Student: What surface does the binder cover on our target, pyridoxamine 5'-phosphate oxidase from Actinomycetes?

Tutor: A patch where a helical stretch lies beside strands and loops. Every structure and binding change we discuss is computed by a model, not measured.

Student: The target sequence is MADDEAKKVAELVKTIRIAMLTTTSVDGGLRSRPLATQEVEFDGDVYFIVERDSSVVADVATHPQVNVAYVDDSTWVSLSGVARAVDDTAKLAELWNTFTDAWMKGGPDDPSNLLLHVDARSAEYWDAPGAKVVQLANLVKAKVTGHRVEGDTGKVEM

The starting binder, a 63-residue minibinder, is SDLKKKELALAAAMKEAKRQDKGGDEEELRQLALKEIAKTAKDKKLYDDLEEMLDQMMAIMQQ

Folding the sequences together gives this model.
Amino acid sequence: MADDEAKKVAELVKTIRIAMLTTTSVDGGLRSRPLATQEVEFDGDVYFIVERDSSVVADVATHPQVNVAYVDDSTWVSLSGVARAVDDTAKLAELWNTFTDAWMKGGPDDPSNLLLHVDARSAEYWDAPGAKVVQLANLVKAKVTGHRVEGDTGKVEM
Amino acid sequence: SDLKKKELALAAAMKEAKRQDKGGDEEELRQLALKEIAKTAKDKKLYDDLEEMLDQMMAIMQQ
Repeated sequence: MADDEAKKVAELVKTIRIAMLTTTSVDGGLRSRPLATQEVEFDGDVYFIVERDSSVVADVATHPQVNVAYVDDSTWVSLSGVARAVDDTAKLAELWNTFTDAWMKGGPDDPSNLLLHVDARSAEYWDAPGAKVVQLANLVKAKVTGHRVEGDTGKVEM
Repeated sequence: SDLKKKELALAAAMKEAKRQDKGGDEEELRQLALKEIAKTAKDKKLYDDLEEMLDQMMAIMQQ
């Protein structure tokens, strides 16, 4: 079930505070930068707080396909999705907390702050604790799509 | 939980460091934040965890 796979991804990324976002520049090059994750349970949507004049906003305006990579000592998740910058002060205020207030410039009403919304379309993961983590996403996908399960790689279509 | 408590402590330290900052560079701001962390971190492991978290956050906020 896609909902079960989304819950697995949510569990894996729940404690990962920094993700690498990869975008395509207007000239076609790929570039990545670290962004602070938001304290929100993953449900298929990922939000980052970005500056209006940043390269992220410029890149996704012309090339909305992105990757979000989550990495810690025992967990690796690659999320593929479609991103857009949204000017939604209500959602930004909802996400704003003591942590973001300490680190971000301005406040939730500062027009230089935008949300980057990523609509996650698929995810691939590697979970090493115990060394016996089964690739649950690909097993489900193989039954639904007919694809064969390969190795210890999990992939979630969203 | 413990991660949330660490995040709140780090946030408080950074806010106080920014209030005290007189236009110094990144290293001066970092030292001010470490002084605030030292006031609340009761053991070496907590201090080391908060210092690592501080360094990670400062690195990503410079982009």

Is the M57→W design predicted to bind the target more strongly?

Tutor: Yes, it appears to. The model cannot place the starting binder reliably, but W57, in the binder's third helix, rests against target R17, I18, A36, F99 and W103. Its broad ring probably anchors the binder across this largely nonpolar patch. This design becomes the current lead.

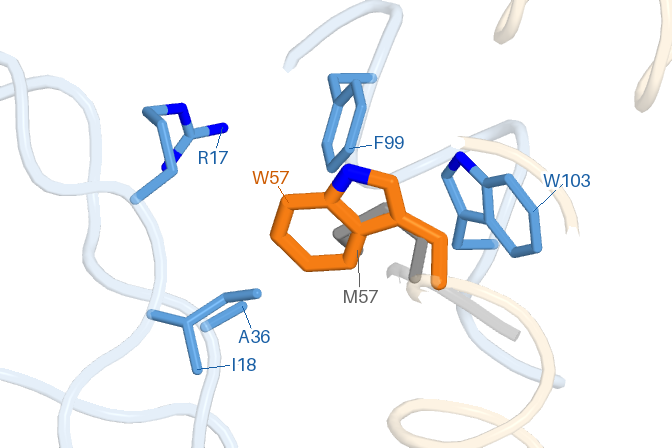
M57→W beside target R17, I18, A36, F99 and W103, with the old side chain gray, the new one orange and target residues blue. The close-ups each come from a single predicted structure, whose polar contacts are dashed; a bond that most other predictions lack is treated as absent in the text.

Student: Does L10→K undermine what the current lead does well?

Tutor: Yes, predicted binding drops sharply. L10, in the first helix, lies against target W103, and with lysine the binder's placement becomes uncertain. A charge is probably a poor substitute for that nonpolar contact.

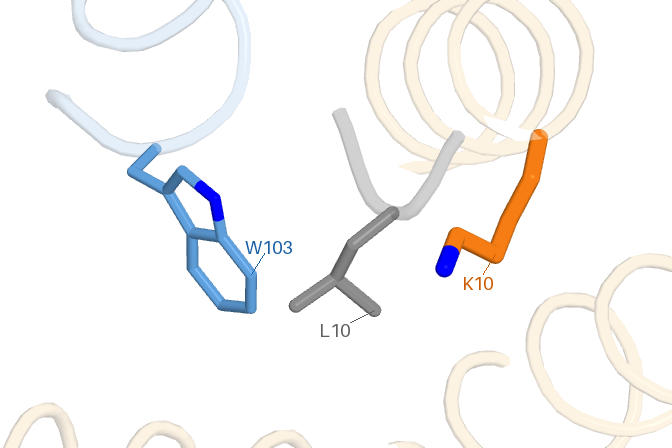
L10→K laid onto the earlier pose, with target W103.

Student: If A11→K were the only difference from the current lead, would binding remain the same?

Tutor: No, it is expected to decrease greatly. This first-helix alanine touches target F99, while the lysine design has no dependable pose. A long, charged side chain may not fit where a methyl group does.

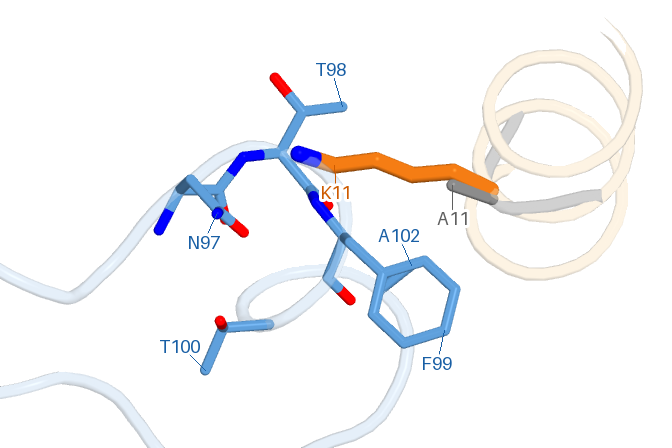
A11→K laid onto the earlier pose, with target N97, T98, F99, T100 and A102.

Student: Does binding rise after Q56→F?

Tutor: No, it is predicted to fall. Q56, in the third helix, has no consistent target contact. Phenylalanine reaches target I18, and binder K18 gains contact with A102 and a hydrogen bond to D101's backbone. But binder K4 loses its salt bridge to target E39, and binder E7 leaves F99 and the like-charged E39. The shift may cost more than it gains.

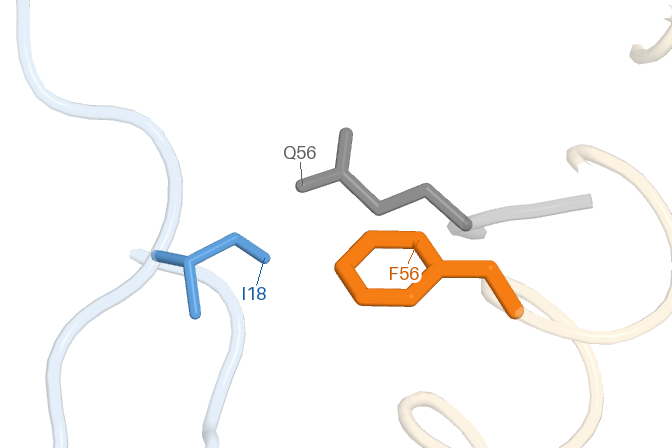
Q56→F with target I18.

Student: Is L54→P predicted to strengthen binding?

Tutor: No, binding appears far weaker. L54 sits against target W103, and with proline no reliable pose emerges. Lacking a backbone NH, proline probably disturbs the third helix as well as removing leucine's contact.

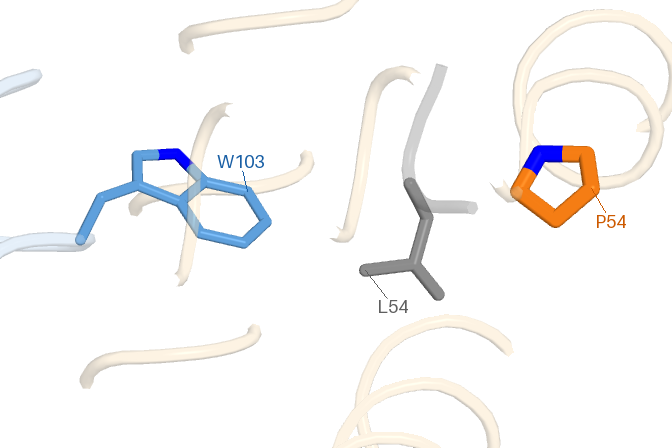
L54→P laid onto the earlier pose, with target W103.

Student: Does I60→A undermine the current lead?

Tutor: Yes, in the prediction it does. I60, in the third helix, meets target I18 and P34. Alanine keeps those and adds L35 and A36; binder Q63 also reaches L35, while binder M14 loses target A102. Despite its extra neighbours, alanine may fill the space too poorly.

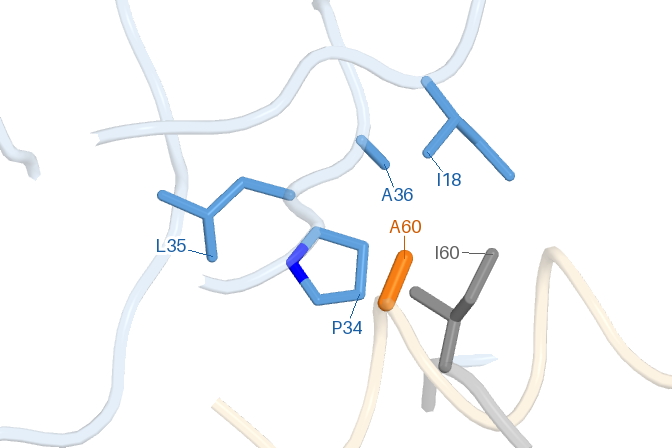
I60→A with target I18, P34, L35 and A36.

Student: With I60→Y as the only difference, would binding stay the same?

Tutor: No, modelled binding decreases. Isoleucine's fit against target I18 and P34 gives way to an uncertain pose, suggesting that tyrosine is too bulky here.

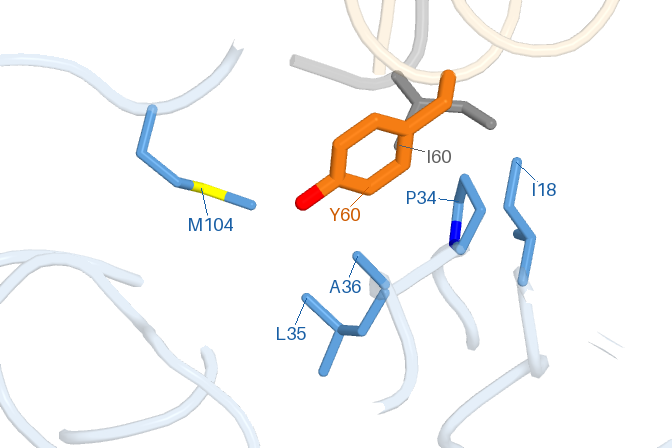
I60→Y with target I18, P34, L35, A36 and M104.

Student: Does binding rise after E7→Q?

Tutor: No, it is predicted to fall. E7, in the first helix, lies against target R17 and F99 and forms a salt bridge with R17, though it is also near the negative E39. Neutral glutamine only grazes these residues. The attraction to R17 seems to outweigh any repulsion from E39.

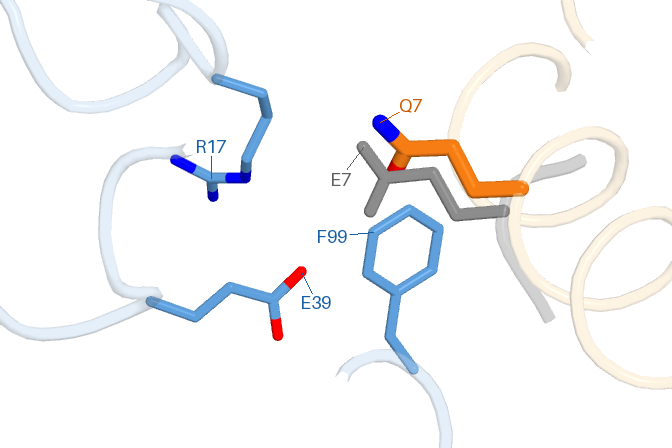
E7→Q with target R17, E39 and F99.

Student: Is the Q63→M design predicted to bind more strongly?

Tutor: No, it appears comparable. At the binder's nonhelical tip, neither side chain holds a lasting target contact, so the current lead stays.

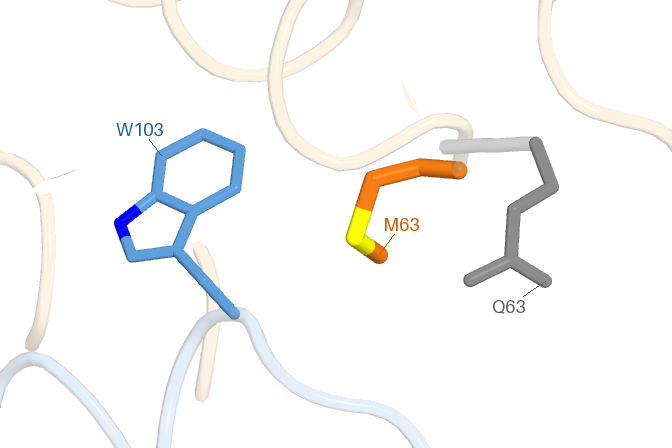
Q63→M with target W103, the old binder laid onto the new pose.

Student: Does I60→V undermine the current lead?

Tutor: No, it is predicted to build on it. Valine keeps target I18 and P34, and binder M14 loses target A102, as it does with alanine. The contacts don't explain the gain, but valine may be the best-fitting size: larger than alanine, smaller than isoleucine or tyrosine. This design is now the current lead.

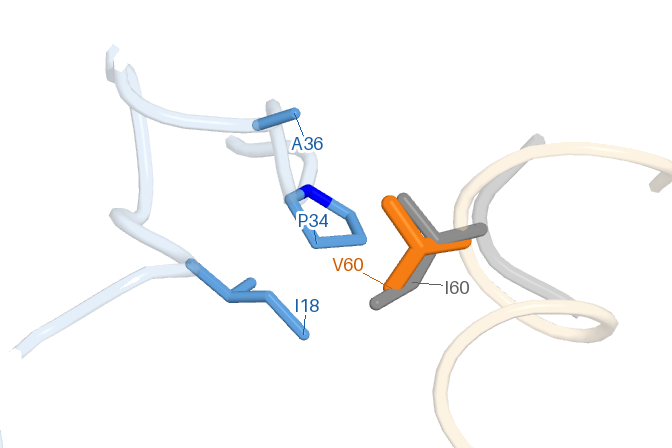
I60→V with target I18, P34 and A36.

Student: If only M61→F differed, would binding remain the same?

Tutor: No, it is expected to increase. M61, in the third helix, touches target W103 and M104; phenylalanine keeps both and adds F99. A rigid ring plausibly suits these aromatic neighbours better than a flexible chain. F61 joins W57 and V60 in the current lead.

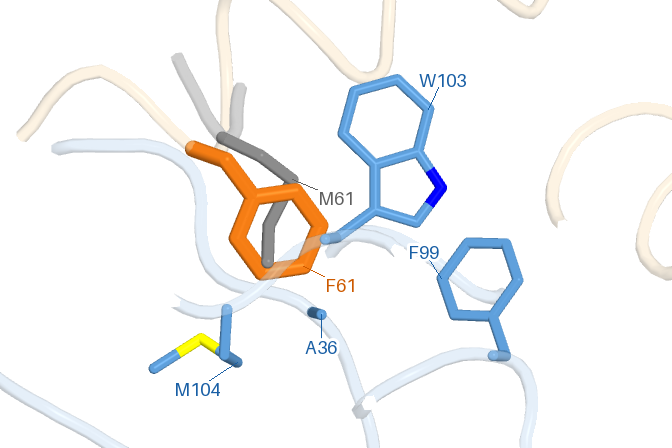
M61→F with target A36, F99, W103 and M104.

Student: Does binding rise after L10→M?

Tutor: No, the prediction falls steeply. Both side chains touch target W103, so the contacts leave this unexplained. With lysine also faring badly, leucine's branched shape may matter as well as its nonpolar character.

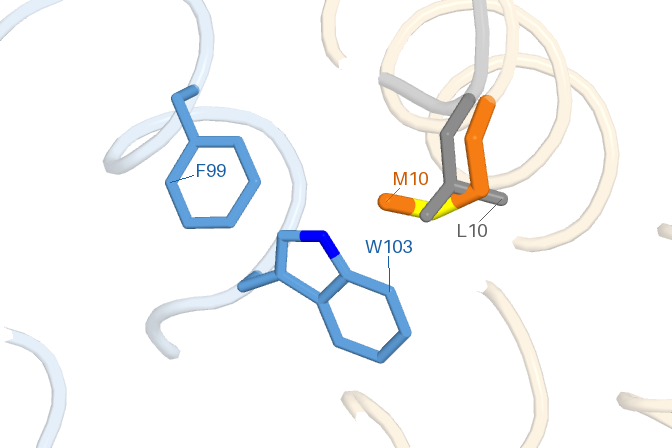
L10→M with target F99 and W103.

Student: Is L8→M predicted to tighten binding?

Tutor: No, it looks about equal. L8, in the first helix, touches target T98. Methionine keeps that and adds F99, but binder F61 loses F99, so the changes may cancel. We keep leucine.

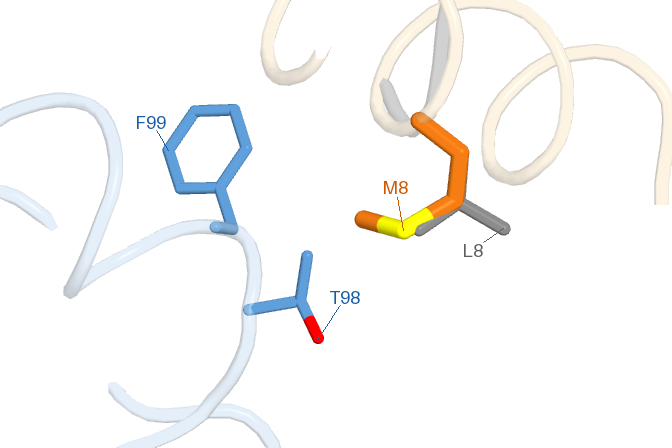
L8→M with target T98 and F99.

Student: Does F61→D undermine the current lead?

Tutor: Yes, severely, according to the model. The ring's contacts with target F99, W103 and M104 vanish, and D61 instead makes a backbone-to-backbone hydrogen bond with P34. A short, charged side chain presumably cannot replace the nonpolar surface that methionine or phenylalanine supplies.

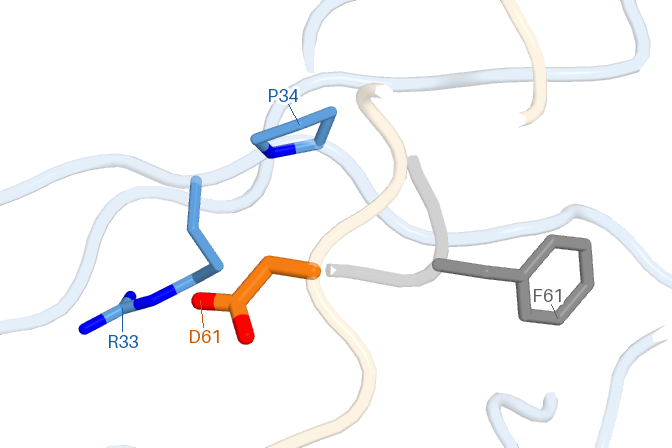
F61→D with target R33 and P34, the old binder laid onto the new pose.

Student: If Q63→M were the only difference from the current lead as it now stands, would binding remain the same?

Tutor: No, it is predicted to increase. Here Q63 touches target P34, whereas methionine lies against W103, a suitable partner for its nonpolar chain. The same edit is neutral before V60 and F61 arrive, so one or both may reposition the tip. M63 enters the current lead.

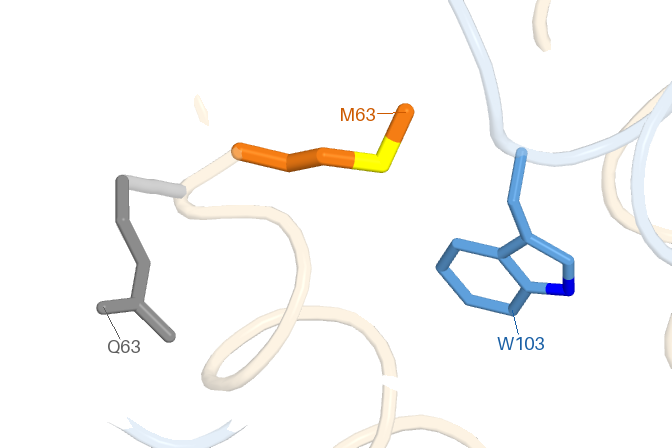
Q63→M with target W103, the old binder laid onto the new pose.

Student: Does binding rise after T40→I?

Tutor: No, it stays flat in the model. Neither residue at this second-helix position engages the target consistently, and threonine stays.

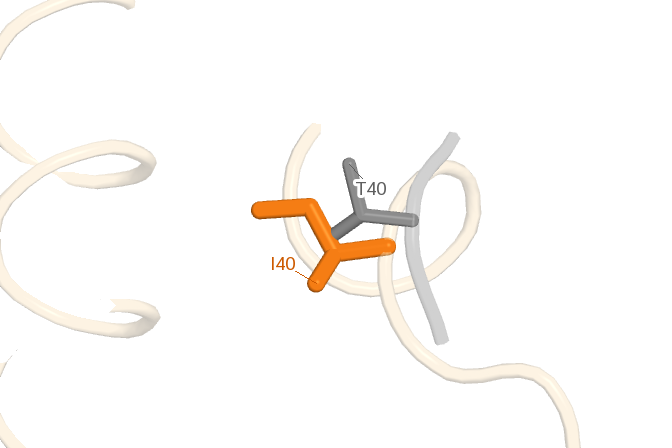
T40→I, with no target residue near enough to draw.

Student: Is the E26→P design predicted to bind more strongly?

Tutor: No, it appears similar. This second-helix position makes no persistent target contact with either residue, which may be why proline is tolerated here, unlike at 54. The edit is not kept.

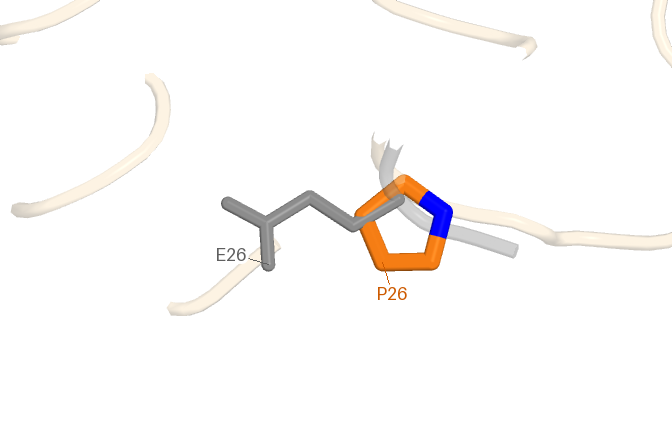
E26→P, with no target residue near enough to draw.

Student: Which design is best overall?

Tutor: M57→W/I60→V/M61→F/Q63→M, which has a confidently modelled interface and far better predicted binding than the start.

Its sequence is SDLKKKELALAAAMKEAKRQDKGGDEEELRQLALKEIAKTAKDKKLYDDLEEMLDQWMAVFQM

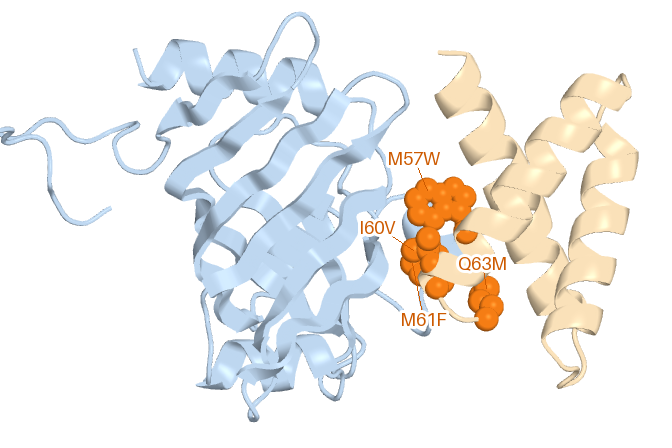
The final complex, target pale blue and binder pale orange, with side chains that differ from the start as orange spheres.

Student: So what does this target want from a binder?

Tutor: The predictions favor nonpolar side chains from the first and third helices gathered around target W103, which binder L10, M14, L54, W57, M58, F61 and M63 all touch. They favor tryptophan at 57, spanning the patch from I18 to F99 and W103, and phenylalanine at 61 against W103 and M104. Position 60 does best with a modest branched residue, valine, against I18, P34 and L35. Leucine is preferred at 10 and 54, alanine at 11, and methionine at 63 once V60 and F61 are present.

Around that core, they favor a negative charge at 7 for target R17. The model also pairs binder K4 with target E39, binder K15 with D101, and binder K18 with the backbone of A102 and W103, though no edit tests those lysines directly.

They disfavor lysine at 10 or 11, aspartate at 61, proline at 54, methionine at 10, phenylalanine at 56, and alanine or tyrosine at 60. Added contacts alone do not guarantee better predicted binding, and the second-helix edits, away from the interface, offer no gain.